Target, large ribosomal subunit protein uL18: MKYTRKDSIIKRHRRVRKKVFGTSERPRLSVFRSNMHIYAQVIDDTKQHTLVAASTLEAEVKSTIKSGANCDASIQIGKLIAQRSLEKGIEKVVFDRGGNLYHGRVKALAEAAREAGLDF

Starting nanobody, numbered sequentially along the chain: EVKLVESGGGLVQPGGSLRLSCAASGSISRFNAMGWYRQTPGKQRDLVADIFGNGFTPYGDSVKGRFTISRDNTKNTVYLQMNSLKPEDTAVYYCYGQDEYEKVYWGQGTQVTVSS

Here is the predicted structure of the unmutated complex.
Amino acid sequence: MKYTRKDSIIKRHRRVRKKVFGTSERPRLSVFRSNMHIYAQVIDDTKQHTLVAASTLEAEVKSTIKSGANCDASIQIGKLIAQRSLEKGIEKVVFDRGGNLYHGRVKALAEAAREAGLDF
Amino acid sequence: EVKLVESGGGLVQPGGSLRLSCAASGSISRFNAMGWYRQTPGKQRDLVADIFGNGFTPYGDSVKGRFTISRDNTKNTVYLQMNSLKPEDTAVYYCYGQDEYEKVYWGQGTQVTVSS
């Protein structure tokens, strides 16, 4: 019994994107990247509730950066979201790149958050 | 290749309302972020609002509570509803879109003037 022809047809399908879901025990770290800003949220999807947030729109962050459009700002937001999460007892998350490619600002934020102590 | 065209700007009295539209020549679903910036002479462009595909809509502090960004994917259009307008809202308003490669597309701008 051979399925080789159907298997090759299936390989031409677009890659199925898995949905990222956060729980109370392992919330979802979601990243939103815009022209001049980056936003991070830690979300409990079982309650539709944002537990922690950080962004380059915050006054404290604006006073220390020139632009939210670079990797240095993203590193700061990654550290900040991790610090705030840990202060609330959140150590483990599942990462959601939000339709963005894992590079540049998104990668910089994620790696800084991991280095600062978030497990994902 | 995608063009963004703003409309709906004009002269309005303080306390009034305007609705800006940003029509795209192609599908806006290809943008990871869209939004509005505004610029007054001699100043840099300021964020008015961002909008993301999942409905997250952060606003600049000076417009929060008065402005609402929305989009209609079937019409490939982003809207900015501007209520309780103030003279300080006078500016050229620019629509933008950003794709997953971080390339930014700007509209030509539309003038909003708030004057008694």

All structures and binding outcomes described here came from computer prediction, and none was measured.

The first mutant changed Y to K at position 96, in CDR3, and it ranked far lower than the starting design. Y96 had rested against the target's loop residue N35, whereas lysine hydrogen-bonded to it. Nanobody Y37 also traded packing on N35 for a hydrogen bond, and nanobody N32 lost its bond to the target's G99 backbone. The new polar contacts apparently could not replace a broad aromatic surface.

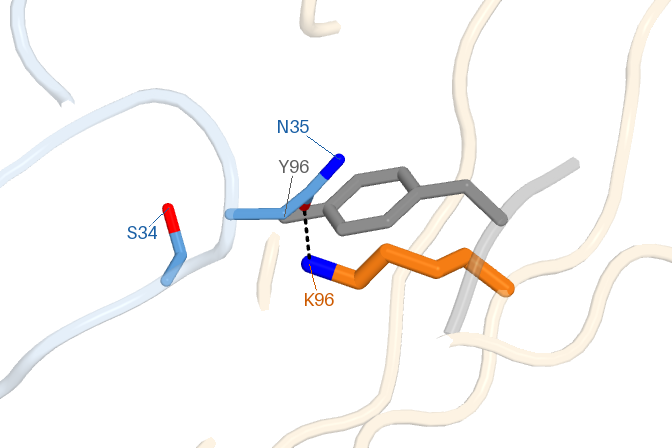
Y to K at position 96 beside target S34 and N35, with the old side chain gray, the new one orange and target residues blue, as in all close-ups. The close-ups each come from a single predicted structure, whose polar contacts are dashed; the text goes by what most predictions agree on, which may be fewer bonds.

Mutating E to W at position 102, also in CDR3, gave a design predicted to bind much worse. Glutamate had packed against the target's R33 and formed a salt bridge with it. Tryptophan lay against R33 and target N100, but the pose shifted and nanobody N32 lost its hydrogen bonds to target G99 and N100. The large ring may have crowded the site.

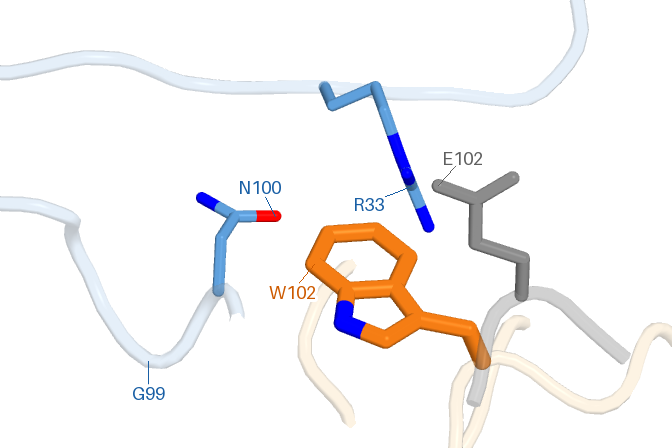
E to W at position 102 with target R33, G99 and N100, the old binder laid onto the new pose.

With E to Y at position 102, the mutant underperformed in silico. Tyrosine kept the packing on target R33 and, in place of the salt bridge, hydrogen-bonded to target N100 and the L101 backbone. Meanwhile, nanobody N32 lost its bond to N100, and nanobody D99 its backbone bond to R33. This ring too seemed to win contacts at its neighbors' expense.

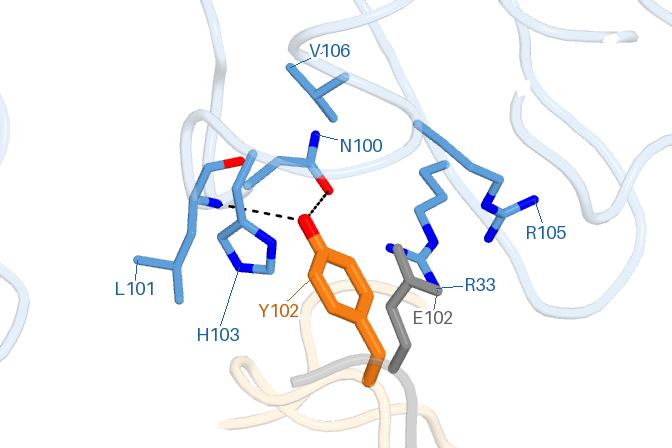
E to Y at position 102 among target R33, N100, L101, H103, R105 and V106.

Changing N to L at position 54, in CDR2, left the ranking about level. Asparagine had leaned on the target's strand residue F32, while leucine found no lasting contact, which suggested that this interaction mattered little. The starting design remained the incumbent.

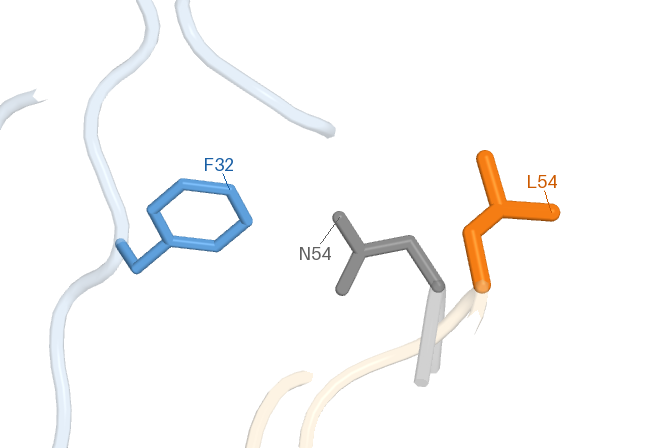
N to L at position 54 near target F32.

The mutant with F to M at position 52, in CDR2, was expected to be a weaker binder. Phenylalanine had fitted against target F32, R33, S34 and Y39. Methionine held on to the aromatic F32 and Y39 but lost R33 and S34, probably because a slim, flexible chain covered less of the patch than a flat ring.

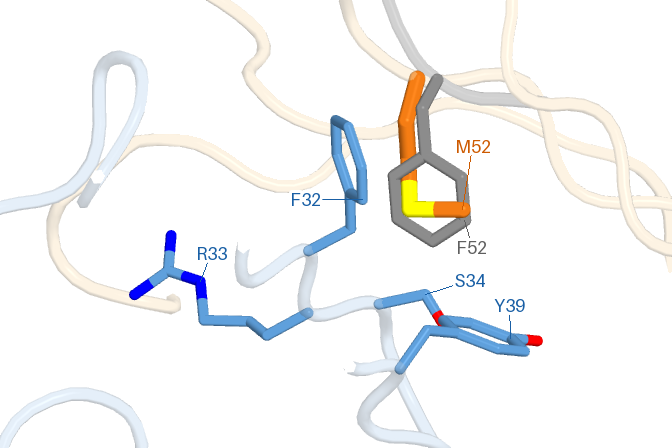
F to M at position 52 with target F32, R33, S34 and Y39.

For Q to R at position 98, in CDR3, the predicted effect was strongly negative. Glutamine had hydrogen-bonded to the backbone of target N35. Arginine bonded to the backbone of target R33 instead and packed against that residue, bringing like charges together. Nanobody D99 lost its backbone bond to R33 and E102 its packing there, so repulsion may have unsettled the surrounding loop.

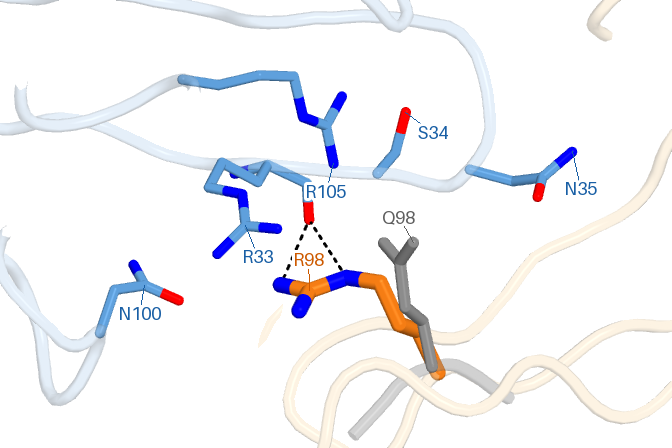
Q to R at position 98 with target R33, S34, N35, N100 and R105.

Next came F to R at position 56, in CDR2, which ranked far below the incumbent. Phenylalanine had covered target F32, Y39 and Q41 on the strands. With arginine, the complex could not be placed reliably, so there were no new contacts to interpret. A charged side chain was plausibly a poor match for this largely aromatic surface.

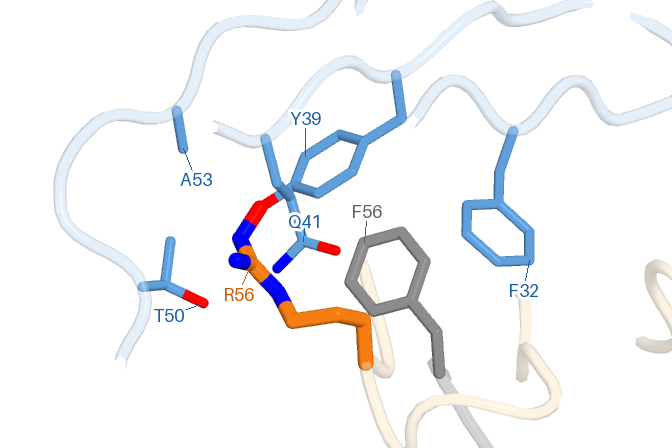
F to R at position 56 with target F32, Y39, Q41, T50 and A53.

The mutation D to G at position 50, in CDR2, was predicted to make binding much worse. Aspartate had sat against target S34 and hydrogen-bonded to both S34 and Y39. Glycine had no side chain to offer their hydroxyls, and the mutant yielded no trustworthy binding mode, suggesting that D50 helped anchor the complex.

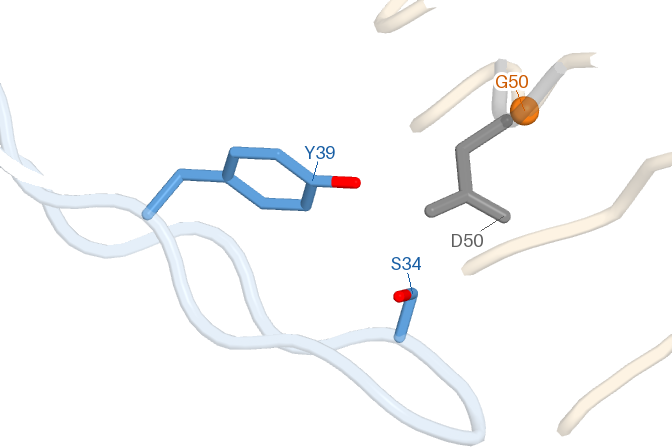
D to G at position 50 with target S34 and Y39, the variant laid onto the earlier design's pose.

A mutant carrying F to I at position 56 underperformed by a wide margin in silico. Isoleucine still touched target F32 but no longer reached Y39 or Q41. Hydrophobicity alone therefore seemed insufficient, and the site appeared to need the span of an aromatic ring.

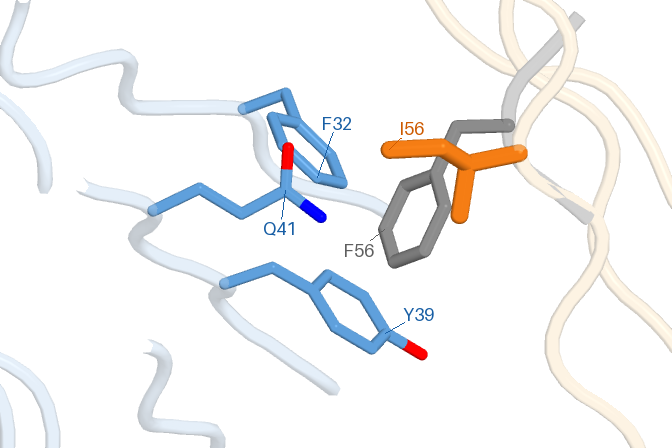
F to I at position 56 with target F32, Y39 and Q41.

Changing V to H at position 104, in CDR3, produced a mutant that outperformed the starting design in silico and became the incumbent. Histidine, like valine, only grazed target N35, so its own contacts did not explain the gain. Elsewhere, nanobody Q98 moved its hydrogen bond from the N35 backbone to target R33, nanobody N32 packed against target G99, and framework W106 met N35, while nanobody A33 left target S34. The benefit may have come indirectly, through the way CDR3 sat.

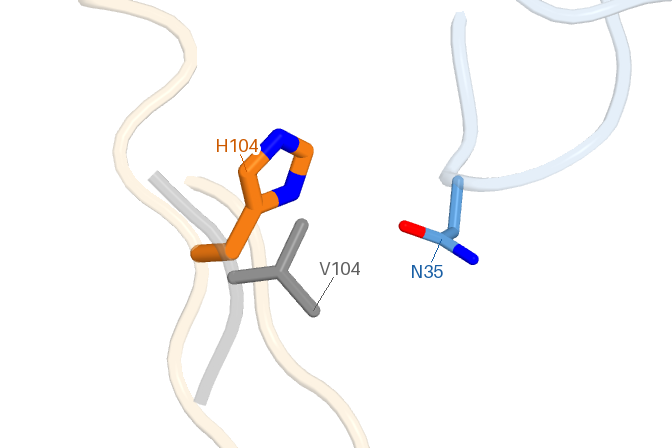
V to H at position 104 near target N35.

On that background, E to P at position 102 was predicted to bind better, and this mutant took over as incumbent, keeping H104. Glutamate had by then been forming salt bridges with target R33 and R105. Proline gave these up but still packed on R33. Nanobody E100 gained packing against target N100 and L101, and the backbone of nanobody Y101 bonded to target H103, although F56 lost touch with target Q41. Proline restricts the backbone, and a loop held in a suitable shape may have been worth more than the charge pairing.

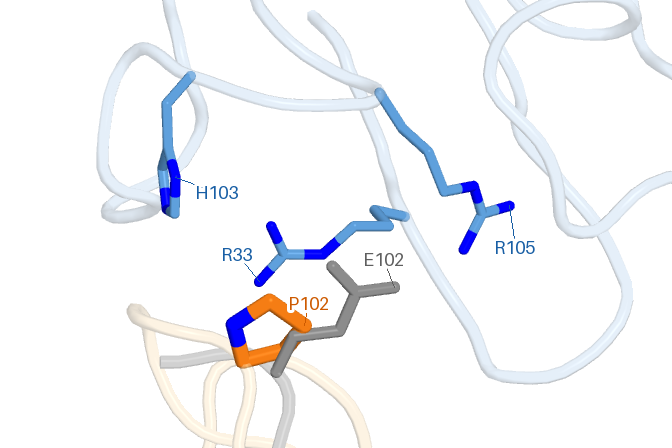
E to P at position 102 with target R33, H103 and R105.

The mutant with F to Y at position 52 was expected to be a much weaker binder than the new incumbent. Tyrosine kept target F32 and R33 and hydrogen-bonded to the R33 backbone, but lost the packing on Y39. Other hydrogen bonds appeared nearby, while nanobody E100 lost its backbone bond to R33 and its packing on target N100. Accommodating the hydroxyl seemed to pull a snug interface out of register.

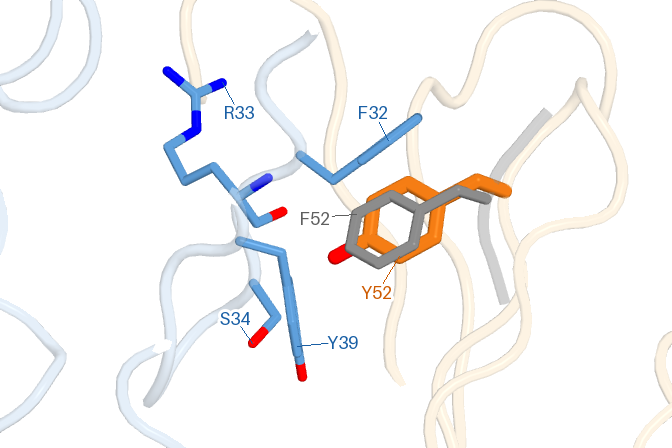
F to Y at position 52 with target F32, R33, S34 and Y39.

Replacing D with E at position 50 lowered the ranking. Glutamate preserved the charge, along with the packing and hydrogen bond to target S34, but dropped the bond to target Y39. Nanobody F56 regained target Q41 without making up the difference. The longer chain probably placed the carboxylate where it could not serve both hydroxyls.

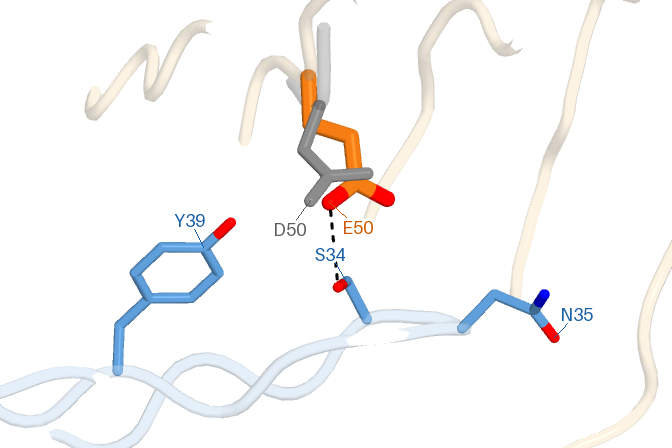
D to E at position 50 with target S34, N35 and Y39.

With D to N at position 50, the predicted effect was sharply negative. Although close to aspartate in size, asparagine lost the hydrogen bonds to target S34 and Y39 and merely brushed Y39. Nanobody W106 also came away from target N35. Together with the glycine and glutamate mutants, this pointed to a need for both the charge and the short reach of aspartate.

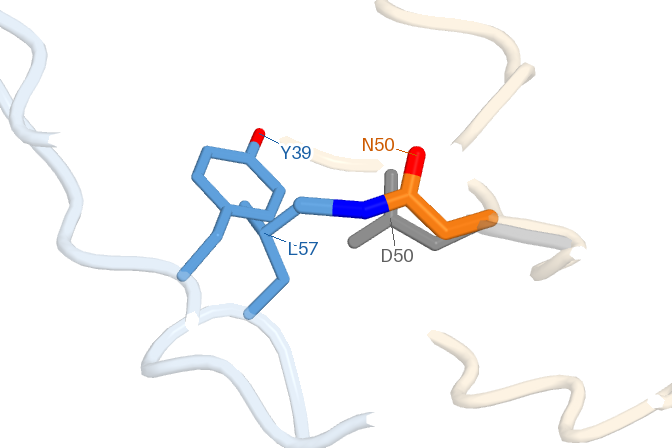
D to N at position 50 with target Y39 and L57, the old binder laid onto the new pose.

The mutation F to Y at position 56 made no clear difference in silico, and the incumbent stayed. Tyrosine lay against target F32 and Y39 just as phenylalanine had, and nanobody N32 added packing on target N100. Unlike position 52, this site seemed to have room for a hydroxyl as long as the ring remained.

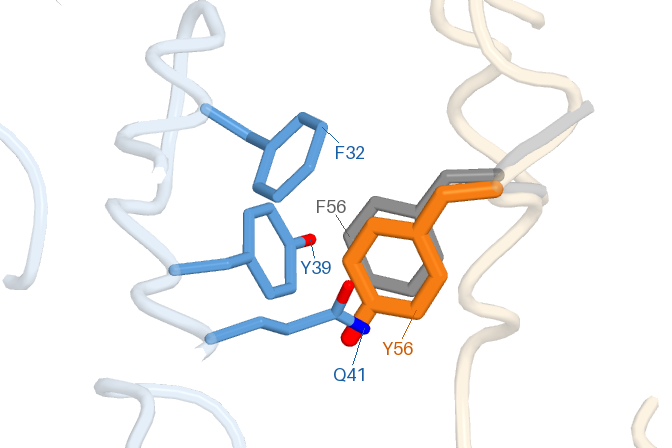
F to Y at position 56 with target F32, Y39 and Q41.

Mutating H to N at position 104 gave a design predicted to bind worse. Both residues made only glancing contact with target N35. Nanobody Q98 shifted its packing from target R33 to S34, and nanobody D50 lost its packing on S34. Direct contacts again explained little, but histidine's advantage over both valine and asparagine suggested that polarity alone was not the reason.

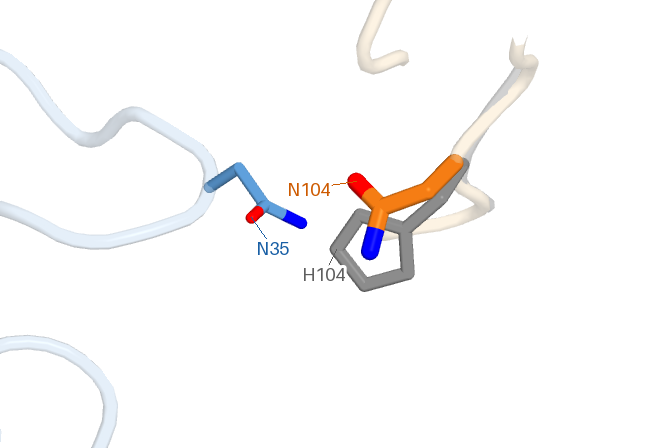
H to N at position 104 near target N35.

The mutant with D to E at position 99, in CDR3, ranked far lower. D99 had hydrogen-bonded to target R33 through its own backbone, whereas glutamate kept no stable contact. The pose moved, and nanobody N32 lost its hold on target G99 and N100. Since the original bond came from the main chain, the short aspartate side chain may have served to shape the loop.

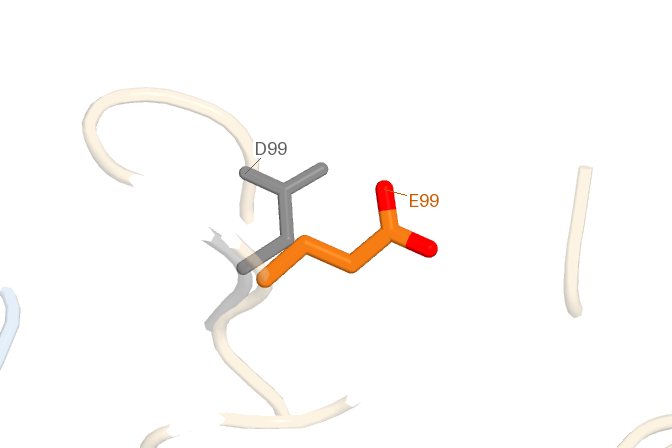
D to E at position 99, the old binder laid onto the new pose, with no target residue close enough to draw.

For Y to I at position 59, in CDR2, the predicted effect was neutral, and the mutation was not kept. Either side chain only skimmed target L57, consistent with a position on the rim of the interface.

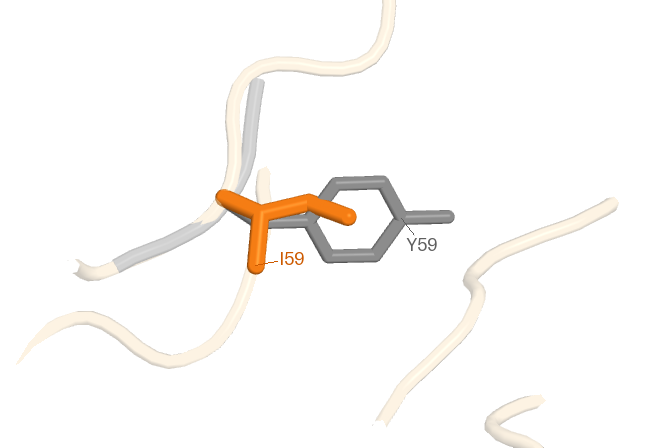
Y to I at position 59, with no target residue close enough to draw.

Changing P to G at position 102 gave a mutant that greatly underperformed the incumbent in silico. Proline had rested on target R33, which glycine scarcely reached. The pose shifted, and nanobody N32 again lost target G99 and N100. Removing both the packing surface and the backbone restraint probably left the loop too loose.

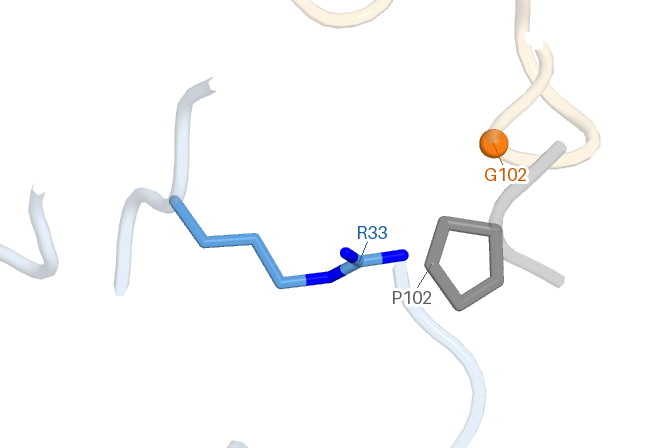
P to G at position 102 beside target R33.

The best design overall carried V to H at position 104 and E to P at position 102. It ranked far higher than the starting nanobody, and its interface was predicted with confidence.

Final sequence: EVKLVESGGGLVQPGGSLRLSCAASGSISRFNAMGWYRQTPGKQRDLVADIFGNGFTPYGDSVKGRFTISRDNTKNTVYLQMNSLKPEDTAVYYCYGQDEYPKHYWGQGTQVTVSS

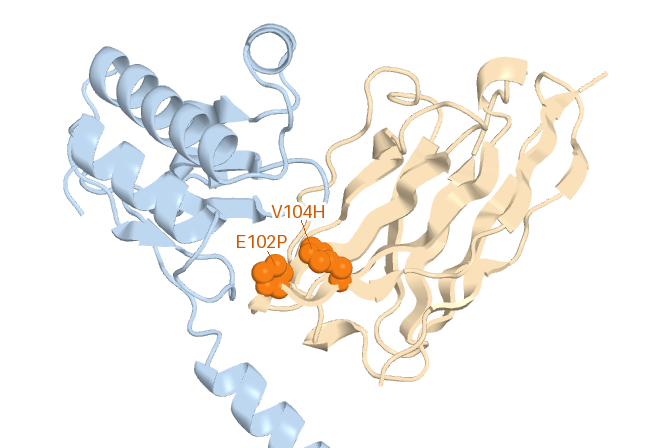
The whole final complex, with the target pale blue, the binder pale orange and the side chains that differ from the start as orange spheres.

The predictions favored a binder that covered the target's F32 and Y39 with aromatic rings: phenylalanine at nanobody position 52, and phenylalanine or tyrosine at 56. Aspartate at 50 was preferred for bridging target S34 and Y39, and tyrosine at 96 for packing on N35. Framework Y37, L47 and W106, which were never mutated, covered target N35, M36, H37 and L57.

Around target R33 and the loop from G99 to H103, the predictions favored a CDR3 with neutral glutamine at 98, aspartate at 99, compact, rigid proline at 102 and histidine at 104. Backbone hydrogen bonds carried much of this contact, and a salt bridge from position 102 was dispensable. Nanobody N32 was worth protecting, since its bonds to target G99 or N100 broke in several lower-ranked mutants. Positions 54 and 59 tolerated the substitutions tried.

The changes to avoid, according to the predictions, were positive charges at 56, 96 or 98, loss of the ring at 52 or 56, a hydroxyl at 52, altered length or charge at 50, a longer acid at 99, and bulky rings or glycine at 102. New hydrogen bonds did not help when they displaced the existing fit.